# Side-chain swaps in a minibinder against a DUF1232 domain-containing protein

The surface covered by the binder on this DUF1232 domain-containing protein was mostly helical. It combined hydrophobic patches, exposed loop backbone, a cluster of glutamates and an arginine-rich stretch. The 71-residue binder lay across it, making contact through helices and loops.

Target sequence: MDLRDVQAVIDSAKVRDNGMLEDFIRSTAPNATEQEVTEAAAVAIEVVETVPVLLARAAQAADQRGLRVVVMPLLDHAARYFVNPVDLIPEMTQGMAGLLDDTYLALRILENLNRGSDPLFDADFDEPLRFLRRLVGREIARKLDAASIFALQDVSTHVSRVFAEMGKPS

Starting binder: PRREDTSGMSELELVEYALEWLQENLDAISSGGYPSRLEAEDDVDFASMTDEELEARPGPRARRYAAVLRQ

Computed backbone of the complex, before any changes:
Amino acid sequence: MDLRDVQAVIDSAKVRDNGMLEDFIRSTAPNATEQEVTEAAAVAIEVVETVPVLLARAAQAADQRGLRVVVMPLLDHAARYFVNPVDLIPEMTQGMAGLLDDTYLALRILENLNRGSDPLFDADFDEPLRFLRRLVGREIARKLDAASIFALQDVSTHVSRVFAEMGKPS
Amino acid sequence: PRREDTSGMSELELVEYALEWLQENLDAISSGGYPSRLEAEDDVDFASMTDEELEARPGPRARRYAAVLRQ
Repeated sequence: MDLRDVQAVIDSAKVRDNGMLEDFIRSTAPNATEQEVTEAAAVAIEVVETVPVLLARAAQAADQRGLRVVVMPLLDHAARYFVNPVDLIPEMTQGMAGLLDDTYLALRILENLNRGSDPLFDADFDEPLRFLRRLVGREIARKLDAASIFALQDVSTHVSRVFAEMGKPS
Repeated sequence: PRREDTSGMSELELVEYALEWLQENLDAISSGGYPSRLEAEDDVDFASMTDEELEARPGPRARRYAAVLRQ
């Protein structure tokens, strides 16, 4: 996981945005005032920029708790999604709007690691996920929800194979 | 599954512990109807809510993006 690459993608999207995030928000919330559009855009940028911070905190927590073997592949998956985004909504492929589904997936993966009796680290994912869900829409959000669960299952399967190989006589 | 001090574990013990930890998260997701709370909000009519009703909901940023919620 190279958080510099994630940050570079975010920085590039901000520079290239040229009002496209606000245009996207206007299309999603057509009754919004210009002040409401501006505020929603600011919140969206804050949420997107939180991703590198949360990935770093998750990596640190995984190191401290001996969970690297299952957590790091998930963080790598989330980071790769930013670098090579999935284009589920074509009108979201440009600027900051193109990072909304990447951000949603990353936050869902991290929230999934807080569902057990021993959460990875203390963070509130409900508010930003609720906001992003409205922006990307129910259909896309549900696909990303499923993708986040599949990522955990895939890591569990892969690491289970590694564990089985470690137990074999040599 | 209880939290353990993993600093003294062998490599094999760490992998087993991490798998059990991950599986507990997956089990909790399955049993909790994931993501049921967010799905329940998919059909909520935020457009009919007062600012007071929006502030009573979880999240300190709700008023900052009320227009998005109201869609």

All structures and effects came from computation, and none from experiment. A script chose the swaps, and each mutant was built on and compared with the best design so far, called the parent. Residues below belong to the binder unless marked as the target's.

## N25S + L26N + A67D + V68D

Predicted affinity went down with these swaps. N25 had hydrogen-bonded to the backbone of target R115 and G116, which the shorter serine hardly reached. N26 kept target L152 but lost target Q153. Neither aspartate held a contact, and charge probably suited the greasy site of V68, beside target F131 and L135, poorly.

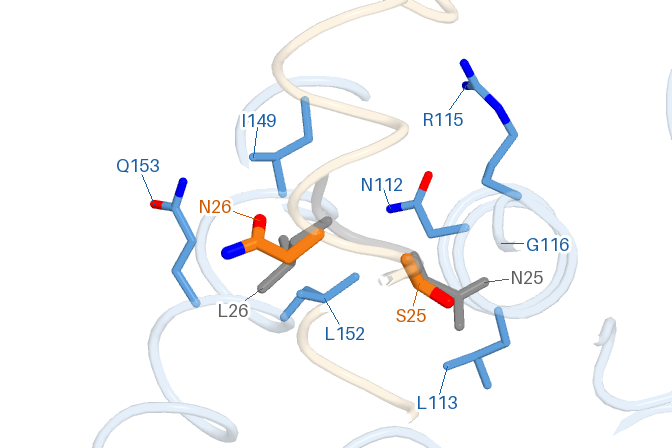
N25S and L26N near target R115, G116 and L152, with old side chains gray, new ones orange and target residues blue. These views use one predicted model apiece and draw its polar contacts as dashes; only those that persist from model to model count as bonds in the text.

## I29A + E39D + R64N + L69G

The binding outlook for this mutant was likely neutral, so the parent stayed. Alanine at 29 retained only target N112, N64 gave up salt bridges to target E39 and E46, and G69 lost a backbone hydrogen bond to target R134. D39 still faced a like charge, target D145. New polar contacts elsewhere may have compensated.

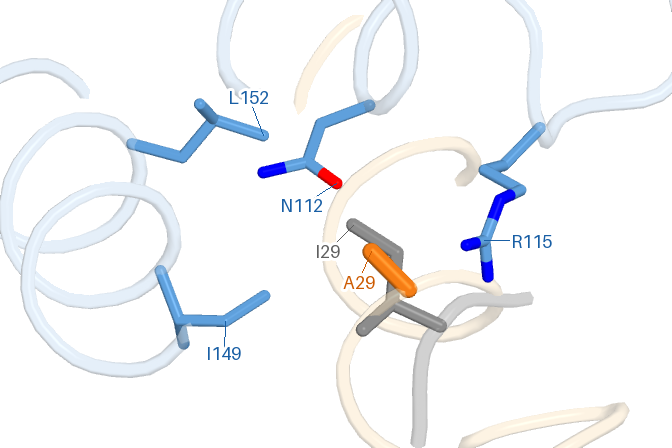
I29A beside target N112, R115 and I149.

## P1F + P58V

This pair rendered the binder far more potent in prediction, and the mutant became the parent. Both prolines had only grazed the target. F1 lay against target D118 and hydrogen-bonded through its backbone to target S117, while V58 rested on target R130. Replacing proline changes backbone freedom as well as packing, and either swap could have supplied the gain.

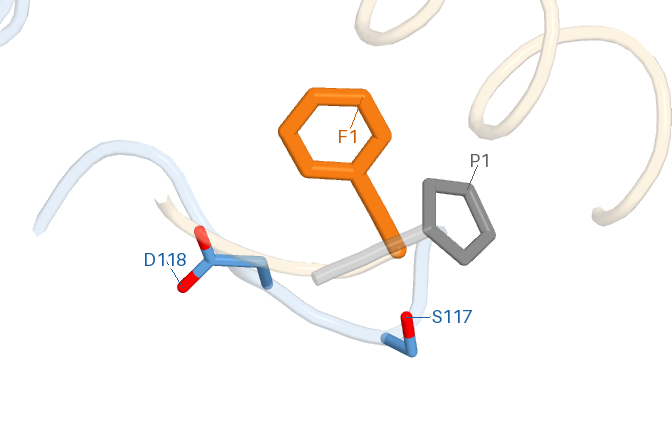
P1F beside target S117 and D118.

## I29V + Y34S + R61P + Y65F

These swaps probably impaired binding, according to the model, and were dropped. P61 lost the salt bridges to target E46 and E127, and F65 lacked the hydroxyl for hydrogen bonding to the latter. V29 no longer reached target I149, and S34 made no lasting contact. Removing both polar links to target E127 together may have been costly.

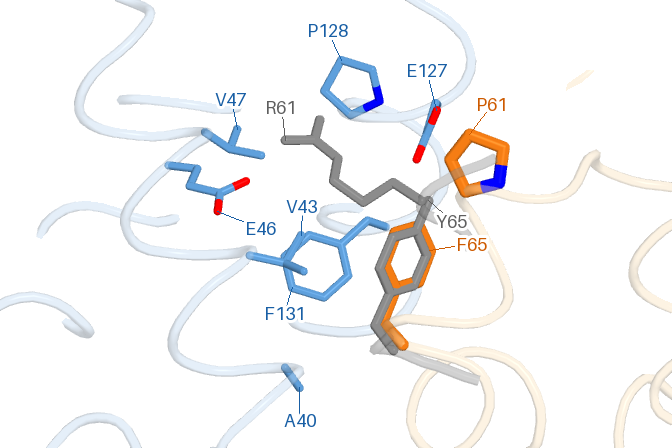
Y65F and R61P near target E46, E127 and F131.

## V15I + N25A + R61S + V68I

In this mutant, binding was expected to be essentially unaffected, and the parent stayed. Both isoleucines preserved the valines' hydrophobic contacts, with I68 adding target A40. S61 traded salt bridges for a hydrogen bond to target E127. A25 lost its bonds to the target backbone, suggesting that these were dispensable in this combination.

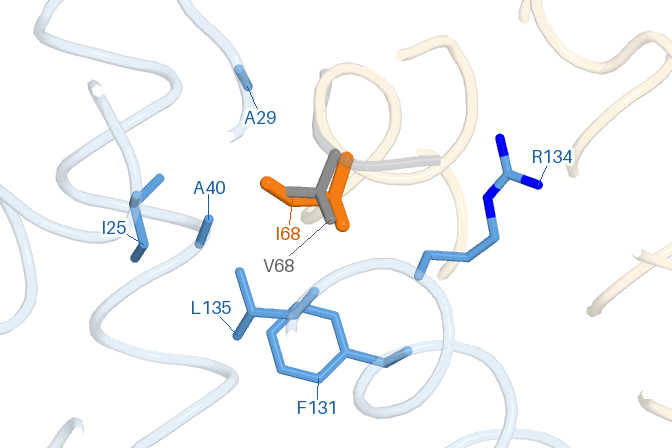
V68I among target A40, F131, R134 and L135.

## W21Y + E24Y + A28E + Q71W

The computed affinity of this mutant trailed the parent's. W21 had nestled among target L67, V70, V71, L113 and L120, whereas tyrosine packed only against the first. Y24 lost the hydrogen bonds to target S117. E28 still touched target R115, and W71 gained target T28 and P30, apparently too little to compensate.

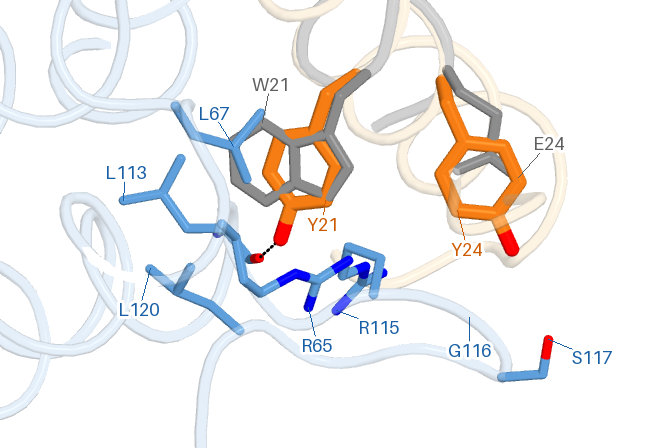
W21Y and E24Y near target L67, L113 and S117.

## F1P + R61N

Predicted affinity stayed flat, and the pair was not kept. Proline gave up the hold of F1 on target S117 and D118. N61 replaced arginine's salt bridges with side-chain and backbone hydrogen bonds to target E127. Either both effects were small or they cancelled.

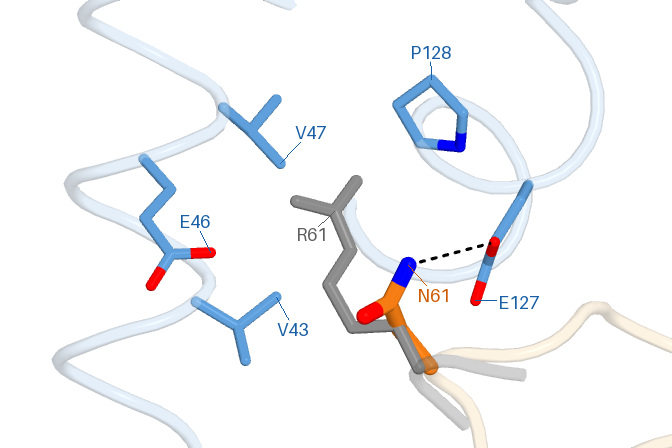
R61N near target E46 and E127.

## T6H + W21V + L26S + A67K

The modelled binding outlook here was strongly negative. V21 lost all of tryptophan's contacts, and S26 let go of target L152 and Q153. H6 reached target L67 and K67 added target N31. Stripping hydrophobic bulk from helix 1 was the likeliest cause, although no swap was isolated.

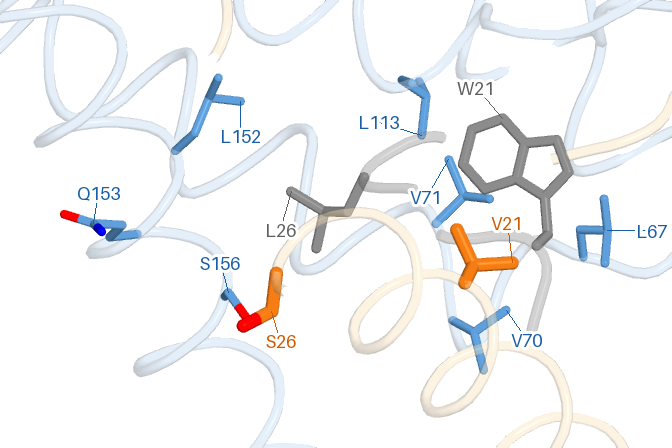
W21V and L26S near target V70, L113 and L152.

## L12E + E16Q

This pair left predicted potency about where it was, so the parent remained. Both new side chains still leaned on target F163, although E12 lost target M166. Their methylene groups may have supplied enough packing at this end of helix 1.

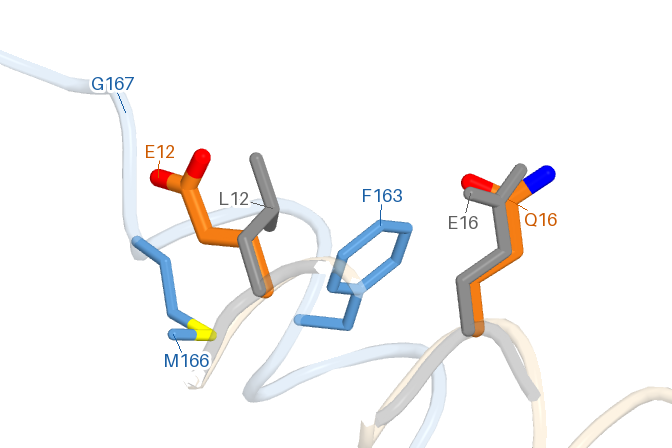
L12E and E16Q beside target F163 and M166.

## E16K + R64K

These lysines made no real difference to computed binding and were not retained. K16 touched target F163 despite the charge reversal. K64 kept target V43 but lost the salt bridges to target E39 and E46, again suggesting that those bridges contributed little.

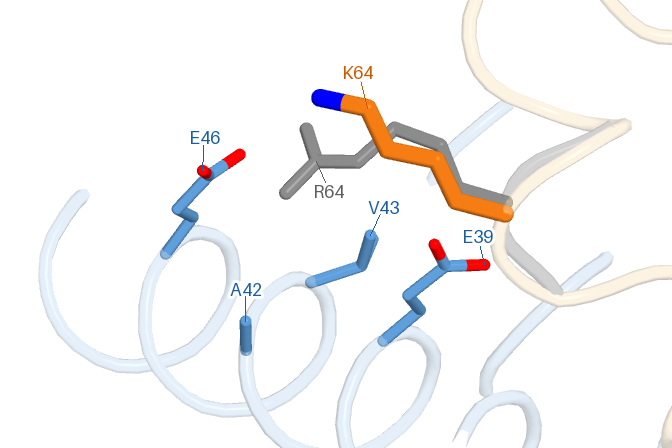
R64K near target E39, V43 and E46.

## V15Y + N25F + Y65R + A67L

With these swaps, interaction was predicted to be strongly disfavoured. The binder shifted on the target, and R65 and L67 in its helix 4 found no stable partners. Y15 left target V69, while F25 lost asparagine's hydrogen bonds. Added bulk on helix 1, or loss of the Y65 ring from target F131, might have driven the move.

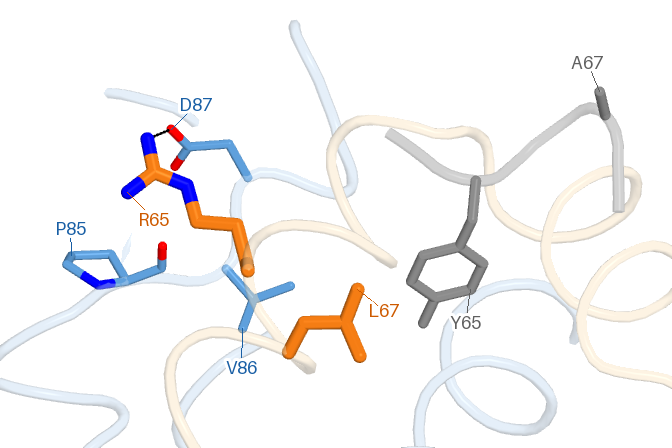
Y65R and A67L with target P85, V86 and D87, the old binder overlaid on the new pose.

## F1P + T6V

The predicted affinity of this mutant roughly equalled that of the parent, which stayed. P1 only brushed target S117 and D118, and position 6 moved from target G66 to target R65. This second tolerated loss of F1 hinted that V58 mattered more in the earlier gain.

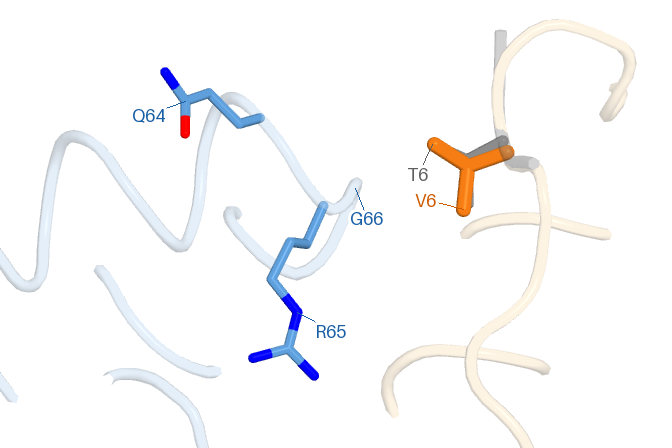
T6V beside target R65 and G66.

## E24L + Y34F

Modelled affinity was flat, and neither swap was kept. L24 exchanged hydrogen bonds to target S117 for contact with target D118. F34 settled against target D145 and I149, where tyrosine had made only glancing contact, so better packing may have offset the polar loss.

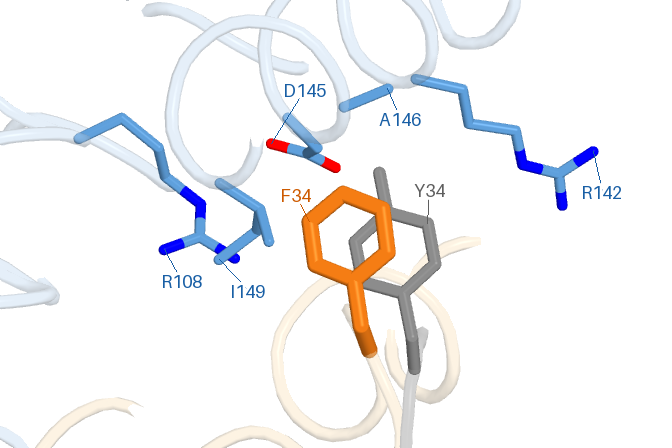
Y34F near target D145 and I149.

## S30E + E41D + A47S + R61N

The predicted binding outlook was positive, and this mutant became the parent. N61 hydrogen-bonded to target E127 through side chain and backbone, and D41 preserved the salt bridge to target R130. E30 skimmed target Q153, while S47 stayed off the interface. Nearby, L38 gained contacts with target R130 and R133. Since R61N had been neutral alongside F1P, it could not take sole credit.

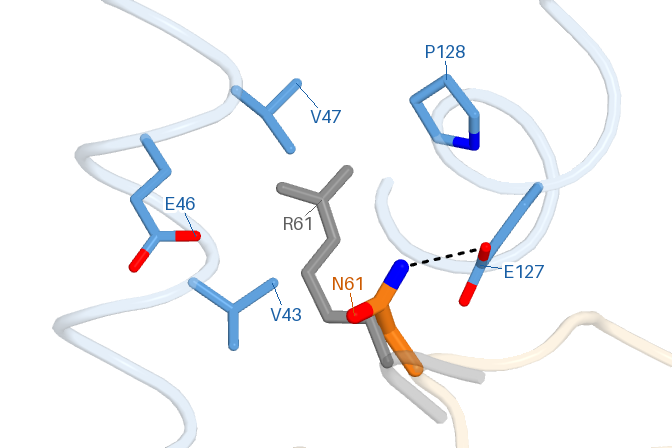
R61N beside target V43, E46 and E127.

## F1R + R37E

These swaps made the binder neither more nor less potent in the model and were set aside. R1 scarcely touched target S117. E37 lost the salt bridge to target D126 but also removed a positive charge from beside target R130, plausibly an even trade.

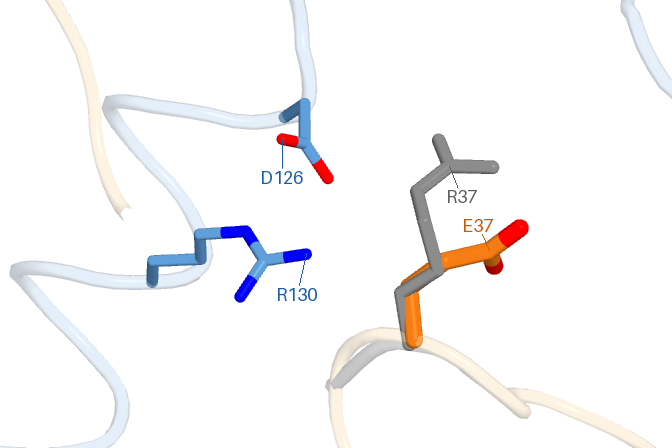
R37E near target D126 and R130.

## N25V + V68F

This pair was expected to impair binding and was dropped. V25 could not make asparagine's hydrogen bonds, although alanine had been tolerated there. F68 kept valine's partners and added target A29. The contacts alone did not explain the decline, but branching at 25 or bulk at 68 may have fitted poorly.

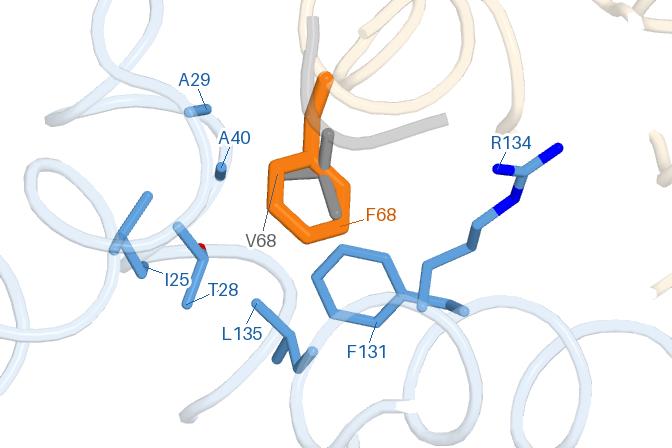
V68F among target A29, F131, R134 and L135.

## R3Y + E16L + E24Y + V68I

In this mutant, interaction was computed to be disfavoured. Y3 lost the salt bridge to target D118, and Y24 kept a hydrogen bond to target S117 but lost the one to its backbone. L16 and I68 preserved their packing, so positions 3 and 24 were the likelier causes.

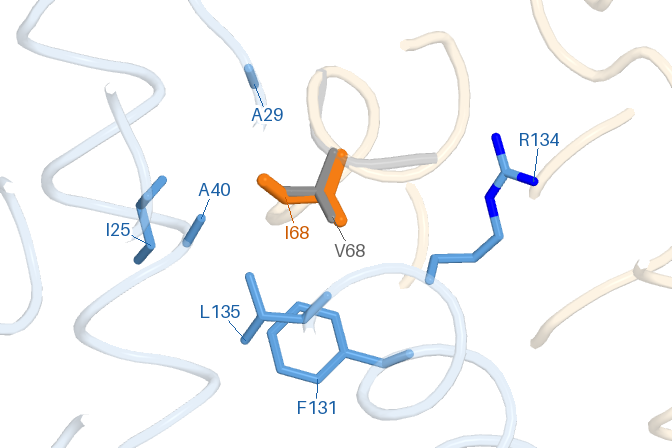
V68I near target A40, F131 and L135.

## What this target wanted from a binder

The best design carried P1F + S30E + E41D + A47S + P58V + R61N and was predicted to bind far better than the start.

Final binder: FRREDTSGMSELELVEYALEWLQENLDAIESGGYPSRLEADDDVDFSSMTDEELEARVGPNARRYAAVLRQ

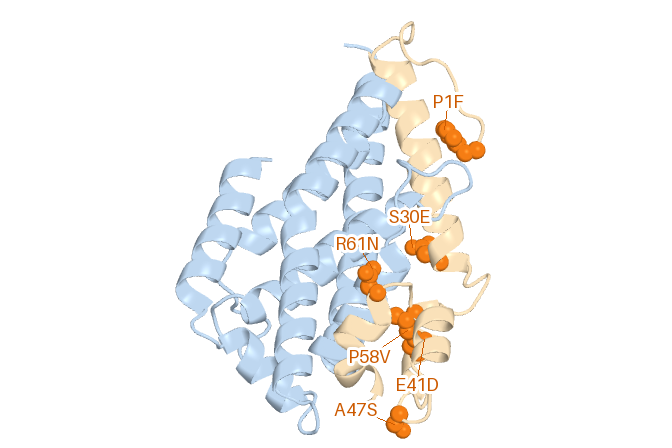
The final complex, with the target pale blue, the binder pale orange and side chains that differ from the start as orange spheres.

Because swaps came in groups, preferences at single positions remained inferences. On helix 1, the predictions favoured a hydrophobic face, with a large aromatic W21 against target V70 and L113, leucine at 26 and valine or isoleucine at 15. On helix 4, they favoured Y65 and a medium aliphatic residue at 68 beside target F131, with a hydrogen-bond donor at 61 for target E127. Target R130 was well served by V58 and an acid at 41, and the target loop around S117 and D118 by R3, E24 and N25.

Positions 1, 12, 16, 37 and 64 tolerated change. The predictions argued against combinations that shrank W21, made 26 polar, put charge at 65 or 68, placed proline at 61, or introduced aromatic rings at 3, 15, 24, 25 or 68.